Editing an antibody Fv against formate dehydrogenase subunit delta

A phenylalanine at the end of a helix, right beside a loop tryptophan, was the landmark of this mostly helical site on formate dehydrogenase subunit delta from Spongiibacteraceae. Every structure and outcome here was computed, and nothing rests on binding measurements.

Target sequence: MTNVTTNTLDSAEHLVRMANSIAENLRHGASSDSDAAQQVAHHLRRFWAGSMKTQLKQYVLAGGQGLSDVARQAIDLIG

Starting Fv: VH: EVQLQQSGTVLARPGASVKMSCEASGYDIIFHALHWVKQRPGQGLEWIGAIYLNDGDTSYIQKFKGKAKLTAVTSTTSVYMELSSLTNEDSAVYYCTLFDHFKLGTYWGQGTLVTVSA VL: EIVLTQSPVTLSVTPGDSVSLSCRASRDVRNFIHWFQQTSHESPRLLIKYAKILQSGIPSRFSGSGSGTDFTLSINSVETEDFGMYFCQQVPDTDSTFGGGTKLEIK

Folding the sequences together gives this model.
Amino acid sequence: MTNVTTNTLDSAEHLVRMANSIAENLRHGASSDSDAAQQVAHHLRRFWAGSMKTQLKQYVLAGGQGLSDVARQAIDLIG
Amino acid sequence: EVQLQQSGTVLARPGASVKMSCEASGYDIIFHALHWVKQRPGQGLEWIGAIYLNDGDTSYIQKFKGKAKLTAVTSTTSVYMELSSLTNEDSAVYYCTLFDHFKLGTYWGQGTLVTVSA
Amino acid sequence: EIVLTQSPVTLSVTPGDSVSLSCRASRDVRNFIHWFQQTSHESPRLLIKYAKILQSGIPSRFSGSGSGTDFTLSINSVETEDFGMYFCQQVPDTDSTFGGGTKLEIK
């Protein structure tokens, strides 16, 4: 229990930072937040492990604190 | 910064198997996937598959299922690709590559040349 | 399978010329096209991501345009270091393919 909980929190911090960084980088070249979110979602689908996507979706369901608006939209798009 | 170091040139006979490596280093590298790409001389690039460092999950394009096998060493950030039942068509340079989650850049290893000859 | 057709196969130019390289997809790939450069005995490097976004560190003479099935890489005022191979790559959810490449060579 404790080790699983601790690892989940550590991974969530890294996933949030990475998702926000992706969103920030793709936002500069996008025509809208919606366009940026689509590009972020594509990056997650293509380059993120399934376990990482699942963990980040669970984090959003738990409130998603710290995620940017574009990153949050993208996570909703990946299903 | 991300660096990908690949193992050296391999000479093999038809029907053999070879194993090559890609060692990755960089910030949060464990949260990345390593992708593998084939390039025959004078030809374009072919995506083979990917391995996810954090959970060891793999994905392959259909053409390379059964031909290529990707494995990772959990105590290091080294990935191995094994090619089996070699033929002349397997003679190529094989690259490992990574699309990073921070700057959204790509990093490529220097390539491993595999030559299959009777 | 999505086929990417690059044209021309070879483009011979003089430094200072402006050029356009074409990549056509067999199906709609939206904006999920990346462009790579491979000069001489080196690994490919990313130039343009998601059809239009210039990669950090790439000179502004490179630009990308297009969506759907037709994509263009443009080089404004070719420099001697630009000669080499150019590949487009489509990166959908499941599979990835590369185009056959365009060789940019000195006239």
């Amino acid at each position: 229990m404790t080790n699983v909980t601790t690892n989940t929190l550590d991974s969530a911090e890294h996933l949030v930072r990475m998702a926000n960084s992706i969103a920030e980088n793709l936002r500069h070249g996008a025509s809208s937040d919606s366009d940026a979110a689509q590009q972020v979602a594509h990056h997650l689908r293509r380059f993120w492990a399934g376990s990482m996507k699942t963990q980040l979706k669970q984090y959003v369901l738990a409130g998603g604190q710290g995620l940017s608006d574009v990153a949050r939209q993208a996570i909703d798009l990946i299903g | 910064e991300v660096q990908l170091q690949q193992s050296g040139t391999v000479l093999a006979r038809p029907g053999a198997s070879v194993k090559m490596s890609c060692e990755a280093s960089g910030y949060d590298i464990i949260f990345h996937a390593l992708h593998w790409v084939k390039q025959r001389p004078g030809q374009g690039l072919e995506w083979i598959g990917a391995i996810y460092l954090n959970d060891g999950d793999t994905s392959y394009i259909q053409k390379f299922k059964g031909k290529a096998k990707l494995t990772a060493v959990t105590s290091t950030t080294s990935v191995y690709m094994e090619l089996s039942s070699l033929t002349n068509e397997d003679s190529a340079v094989y690259y490992c590559t990574l699309f990073d989650h921070f700057k959204l850049g790509t990093y490529w290893g220097q390539g491993t040349l595999v030559t299959v000859s009777a | 399978e999505i086929v990417l057709t690059q044209s021309p196969v070879t483009l011979s130019v003089t430094p200072g010329d402006s050029v356009s390289l074409s990549c056509r997809a067999s199906r709609d790939v939206r904006n999920f096209i990346h462009w790579f450069q491979q000069t001489s005995h080196e690994s490919p490097r990313l130039l343009i991501k998601y059809a239009k976004i210039l990669q950090s560190g790439i000179p502004s003479r490179f630009s990308g345009s297009g969506s759907g099935t037709d994509f263009t890489l443009s080089i404004n005022s070719v420099e001697t270091e630009d000669f080499g191979m150019y590949f487009c790559q489509q990166v959908p959810d499941t599979d990835s393919t590369f185009g056959g490449g365009t060789k940019l060579e000195i006239k």

Numbering is sequential along each chain, and residues without a heavy-chain or light-chain label are the target's. That landmark pair was Phe47 and Trp48, both touched by heavy-chain His101 of CDR-H3. Each candidate was made from, and compared with, the best design so far, called the reference.

Heavy-chain D55I/light-chain S96E was predicted to make the binder less potent than the reference. Heavy-chain Asp55 in CDR-H2 had hydrogen-bonded to Ser51, which an isoleucine side chain cannot do, while light-chain Ser96 had only grazed Arg46. No reliable pose emerged, so the cause stayed uncertain.

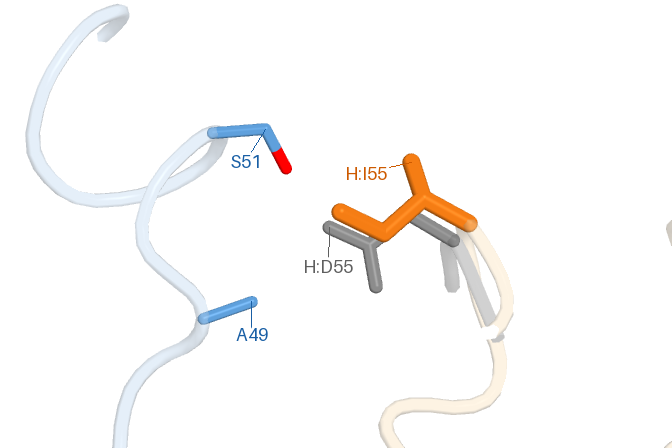
Heavy-chain D55I near Ala49 and Ser51, with the old side chain gray, the new one orange and target residues blue. The close-ups each come from a single predicted structure, whose polar contacts are dashed; a bond that most other predictions lack is treated as absent in the text.

It seemed from the modelling that heavy-chain Y27N/F102V with light-chain T94M was unfavorable to binding. Heavy-chain Asn27 lost the tyrosine's hydrogen bond to Arg17, perhaps for lack of reach. Heavy-chain Val102 kept Met18 and the backbone bond to Asn25, but not the one to Ser21. Light-chain Met94 found no lasting contact.

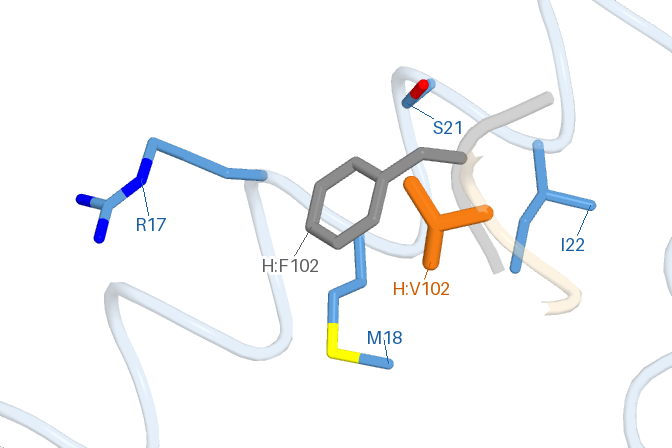
Heavy-chain F102V with Arg17, Met18, Ser21 and Ile22.

With heavy-chain A33G and light-chain N31G/Y50F, binding was expected to decrease. Light-chain Tyr50 had rested against Leu26 and Gln39, while the other two positions hardly reached the target. The new glycines may have loosened their loops, but there was no trustworthy pose to check.

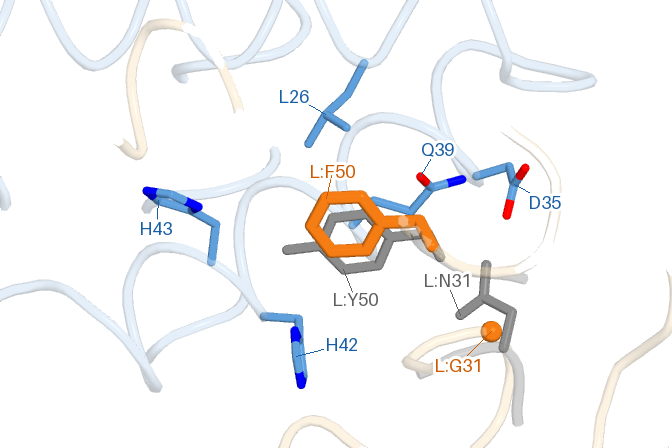
Light-chain Y50F/N31G laid onto the earlier pose, with Leu26, Asp35, Gln39, His42 and His43.

When heavy-chain F31I/Y52I and light-chain V91L were applied, predicted binding weakened. The pose shifted: heavy-chain Ile31 left His14 and Met18 for Trp48, and heavy-chain Ile52 lacked the tyrosine's hydrogen bond to the Arg46 backbone. Light-chain Leu91 let go of His42, Arg46 and Phe47, so the loss was widely spread.

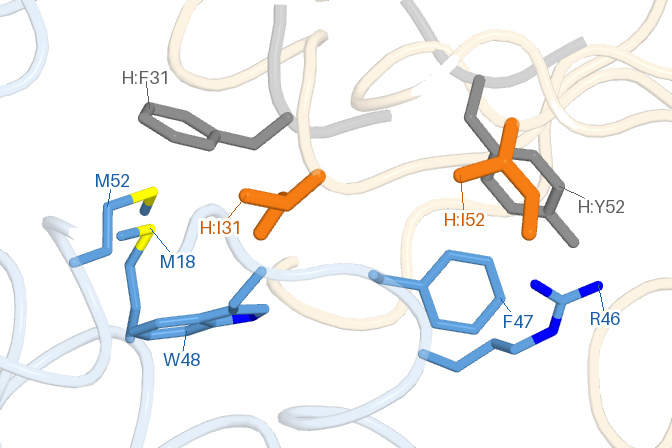
Heavy-chain F31I/Y52I with Met18, Arg46, Phe47, Trp48 and Met52, the old binder laid onto the new pose.

Heavy-chain F99L/D100Y with light-chain F32Y gave a binder modelled as less potent. Heavy-chain Phe99 had lain against His43 and Phe47, and leucine held neither. Heavy-chain Tyr100 reached Phe47 and light-chain Tyr32 stayed on His42, but heavy-chain His101 lost Met18 and His43, suggesting a disturbed CDR-H3.

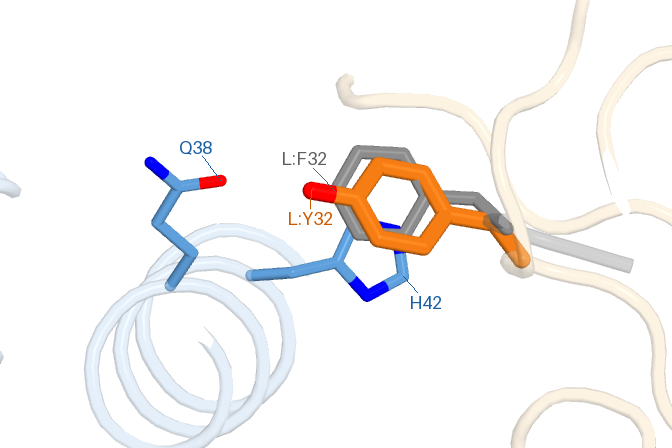
Light-chain F32Y beside Gln38 and His42.

Heavy-chain F31T/light-chain R30G appeared inconsequential for predicted binding, and the reference stayed. Heavy-chain Thr31 gave up His14 but kept Met18 and Met52, and light-chain Arg30 had merely brushed Gln38. New bonds from heavy-chain Asp55 to the Gly50 and Ser51 backbone may have compensated.

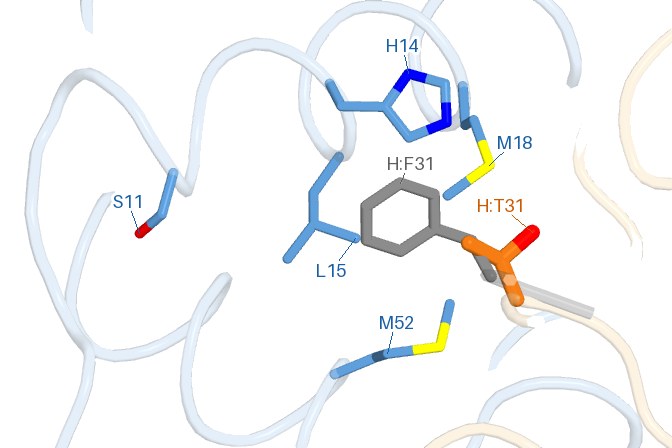
Heavy-chain F31T with Ser11, His14, Leu15, Met18 and Met52.

Once heavy-chain N54F/light-chain V91F was in place, binding was expected to increase, and this became the reference. Heavy-chain position 54 traded its hydrogen bond to Ser51 for a ring lying across Ser51, Met52 and Gln55. Light-chain Phe91 kept the valine's partners, including the backbone bond to His42. Greater buried surface plausibly helped, though neither edit was tested alone.

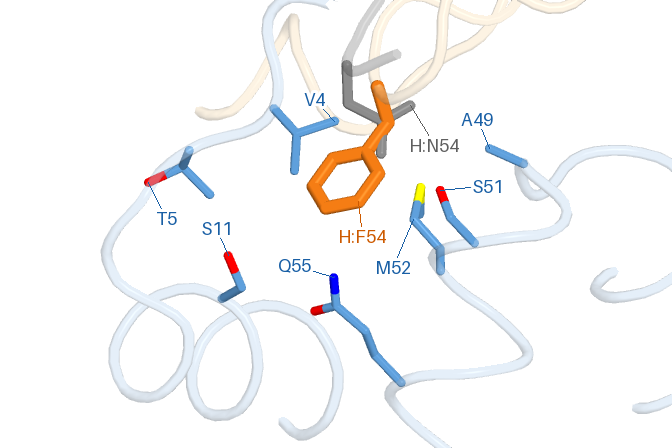
Heavy-chain N54F with Val4, Thr5, Ser11, Ala49, Ser51, Met52 and Gln55.

On applying heavy-chain F31M/L104M and light-chain I53Y, computed binding weakened. Both methionines kept their predecessors' partners, and heavy-chain Met104 added His43. Light-chain Tyr53 exchanged packing on Leu26 for a hydrogen bond to the Gly29 backbone. These contacts did not clearly explain the decline.

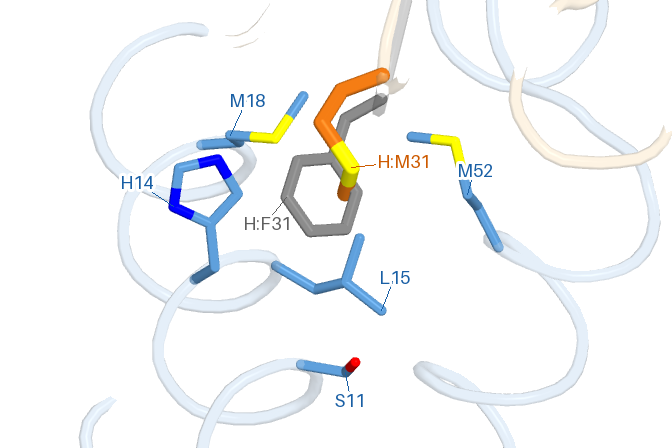
Heavy-chain F31M with Ser11, His14, Leu15, Met18 and Met52.

Light-chain D93G/D95Q left the binder about equally potent in the prediction, and was not kept. Both CDR-L3 aspartates had only skirted Arg46 or its neighbors, so their charges probably contributed little, although light-chain Phe91 did lose its bond to His42.

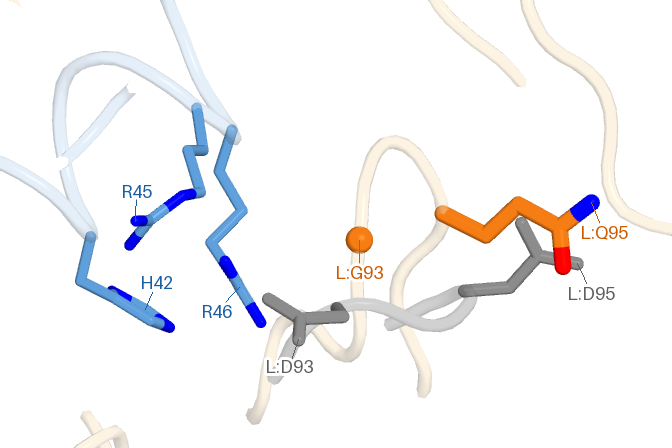
Light-chain D93G/D95Q near His42, Arg45 and Arg46.

Heavy-chain D55E/light-chain S96D was predicted to favor binding and became the reference. The longer heavy-chain Glu55 kept the bonds to Ser51, added one to the Gly50 backbone and touched Ala49. A carboxylate suits the exposed backbone amides at the start of a helix. Light-chain Asp96 turned a glancing contact with Arg46 into a salt bridge, so either edit could have helped.

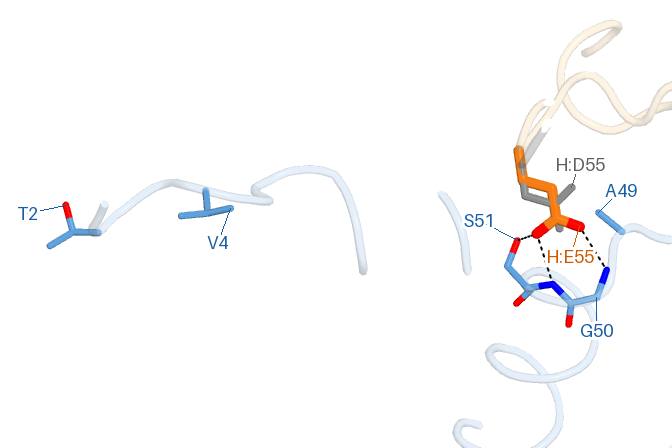
Heavy-chain D55E with Thr2, Val4, Ala49, Gly50 and Ser51.

With heavy-chain H101S/light-chain F91I, binding was expected to fall. Heavy-chain His101 had nestled among Met18, Ile22, His43, Phe47 and Trp48. Serine preserved the hydrogen bonds to His43 and Trp48 but packed only on Ile22, probably leaving the pocket underfilled. Light-chain Ile91 also traded Phe47 for Arg46.

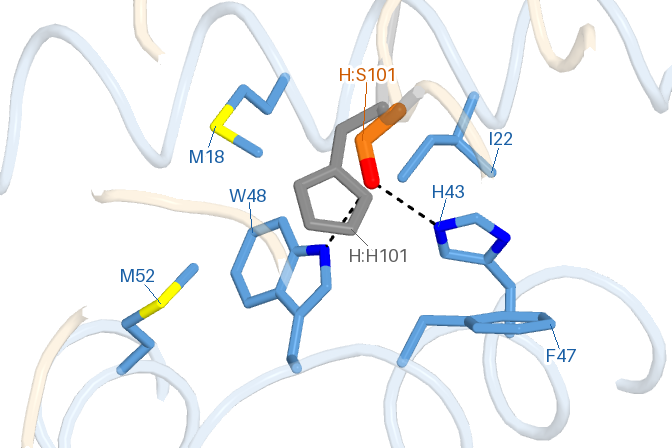
Heavy-chain H101S with Met18, Ile22, His43, Phe47, Trp48 and Met52.

When heavy-chain F99L/K103Y was applied, predicted binding weakened sharply. Heavy-chain Lys103 had barely reached Ser21 and Asn25, whereas heavy-chain Phe99 had sat on His43 and Phe47. No dependable pose resulted, but a second setback with leucine suggested that the ring mattered.

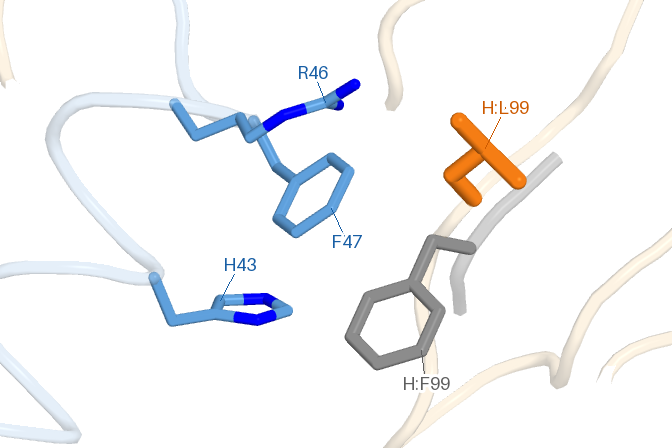
Heavy-chain F99L near His43, Arg46 and Phe47.

Heavy-chain F102L/K103S with light-chain P92E made the binder more potent in the model, and became the reference. Heavy-chain Leu102 kept Met18 and the backbone bonds to Ser21 and Asn25 while adding Arg17, which also gained a salt bridge with heavy-chain Asp28. Heavy-chain Ser103 stayed peripheral. Light-chain Glu92 bonded to His42 through its backbone, perhaps using the amide hydrogen that proline lacks.

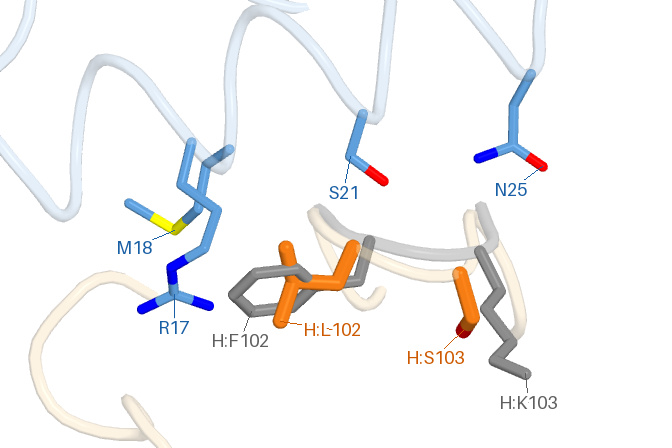
Heavy-chain F102L/K103S with Arg17, Met18, Ser21 and Asn25.

Heavy-chain H101S/light-chain R30L seemed strongly unfavorable to modelled binding. The serine again kept the hydrogen bonds and shed most of the packing. Light-chain Arg30 had only grazed His42 and leucine made no stable contact, so the lost histidine was the likelier cause.

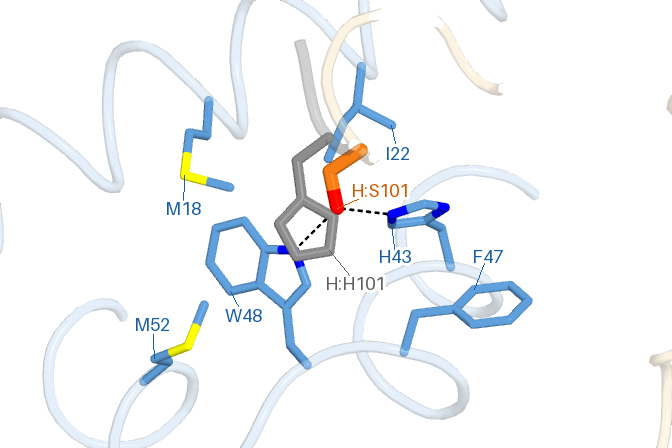
Heavy-chain H101S amid Met18, Ile22, His43, Phe47, Trp48 and Met52.

Once heavy-chain F31Y/light-chain Y50V was introduced, binding was expected to drop steeply. Heavy-chain Tyr31 swapped Leu15 for Ser11, perhaps because its hydroxyl fitted the greasy patch poorly. Light-chain Val50 still touched Leu26, with a smaller side chain, and heavy-chain His101 lost its packing on His43.

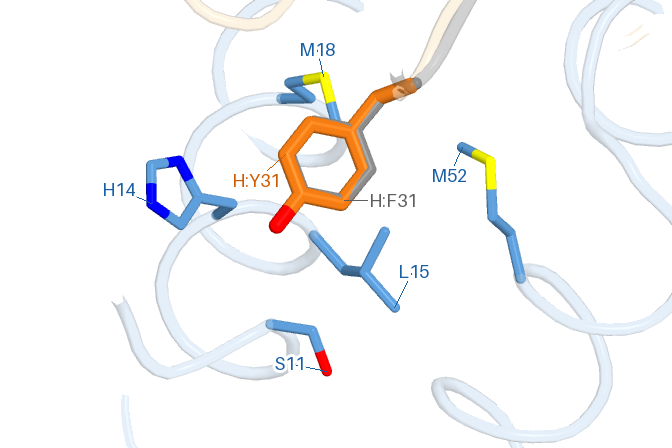
Heavy-chain F31Y with Ser11, His14, Leu15, Met18 and Met52.

With heavy-chain F99D/light-chain I53M applied, computed binding became much weaker. Heavy-chain Asp99 kept Phe47 but lost His43, placing a charge where a ring had packed. Heavy-chain Asp28 and Leu102 also lost their salt bridge and packing with Arg17. Light-chain Met53 settled on Leu26, apparently without making up the difference.

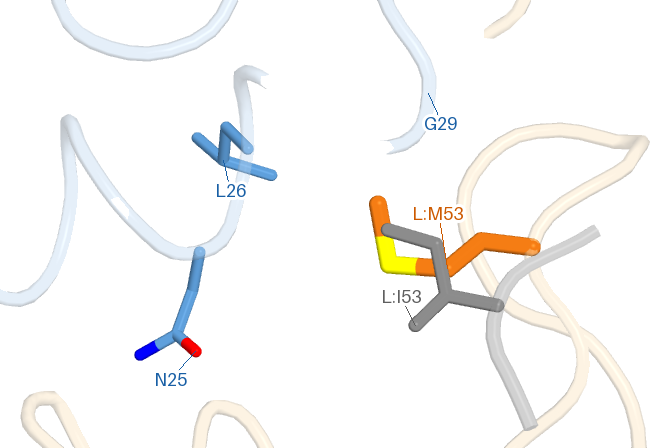
Light-chain I53M near Asn25, Leu26 and Gly29.

Heavy-chain H101S/G105S with light-chain R30L was predicted to leave the binder far less potent. Heavy-chain position 105 had no steady contact before or after, and light-chain Leu30 had none either. Heavy-chain Ser101 again packed only on Ile22, and a new bond from light-chain Tyr50 to His43 brought no rescue.

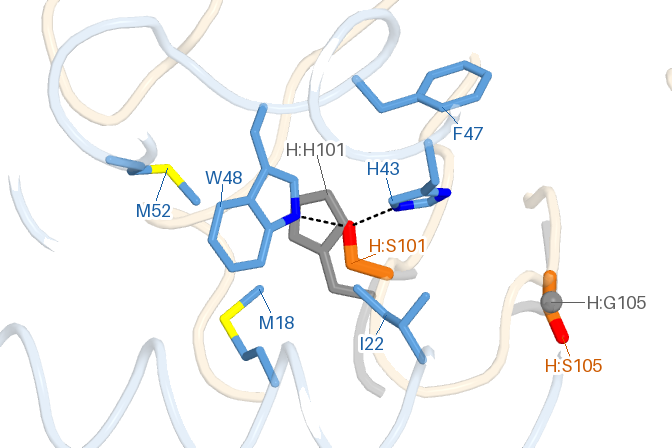
Heavy-chain H101S/G105S with Met18, Ile22, His43, Phe47, Trp48 and Met52.

Heavy-chain F31E/light-chain F91I looked very unfavorable to predicted binding. Heavy-chain Glu31 hydrogen-bonded to His14 but abandoned Leu15 and Met52, while heavy-chain Asp28 lost His14 and Arg17, possibly through repulsion between the acids. Light-chain Ile91 kept Phe47 but lost His42.

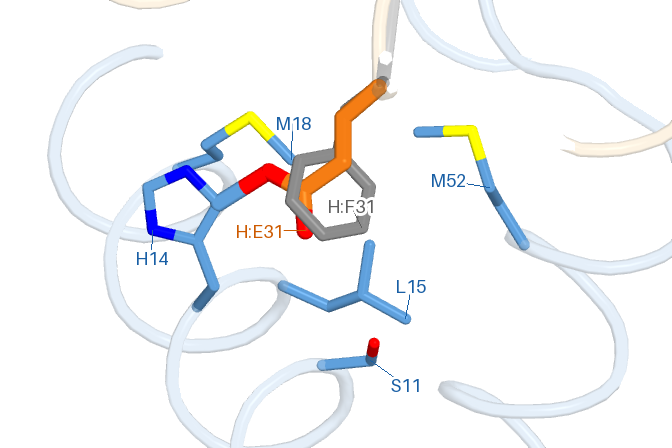
Heavy-chain F31E with Ser11, His14, Leu15, Met18 and Met52.

The best design overall carried heavy-chain N54F/D55E/F102L/K103S and light-chain V91F/P92E/S96D. It was predicted to bind far better than the start, with moderate confidence in the interface.

Final Fv: VH: EVQLQQSGTVLARPGASVKMSCEASGYDIIFHALHWVKQRPGQGLEWIGAIYLFEGDTSYIQKFKGKAKLTAVTSTTSVYMELSSLTNEDSAVYYCTLFDHLSLGTYWGQGTLVTVSA VL: EIVLTQSPVTLSVTPGDSVSLSCRASRDVRNFIHWFQQTSHESPRLLIKYAKILQSGIPSRFSGSGSGTDFTLSINSVETEDFGMYFCQQFEDTDDTFGGGTKLEIK

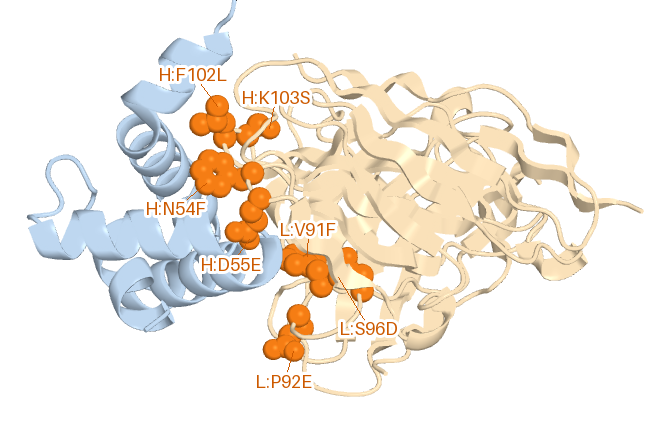
The final complex, target pale blue and binder pale orange, with side chains that differ from the start as orange spheres.

For this target, the predictions favored rings around Phe47 and Trp48: heavy-chain His101 filling the pocket, heavy-chain Phe99 against His43, heavy-chain Tyr52 along the loop and light-chain Phe91 beside His42. They favored nonpolar cover on the methionines, from heavy-chain Phe31, Phe54 and Leu102, although threonine was tolerated at heavy-chain position 31 in one pairing. Heavy-chain Leu104 and light-chain Tyr50 covered Leu26.

Acids were favored where they had a clear partner: heavy-chain Glu55 at Gly50 and Ser51, heavy-chain Asp28 at Arg17 and light-chain Asp96 at Arg46. Side-chain length may matter, since light-chain Glu96 appeared only in a weaker candidate. The predictions argued against shrinking heavy-chain His101 or Phe99, putting acids at heavy-chain positions 31 or 99, and using leucine or isoleucine at light-chain position 91. Because edits always came in groups, each of these preferences remains an inference.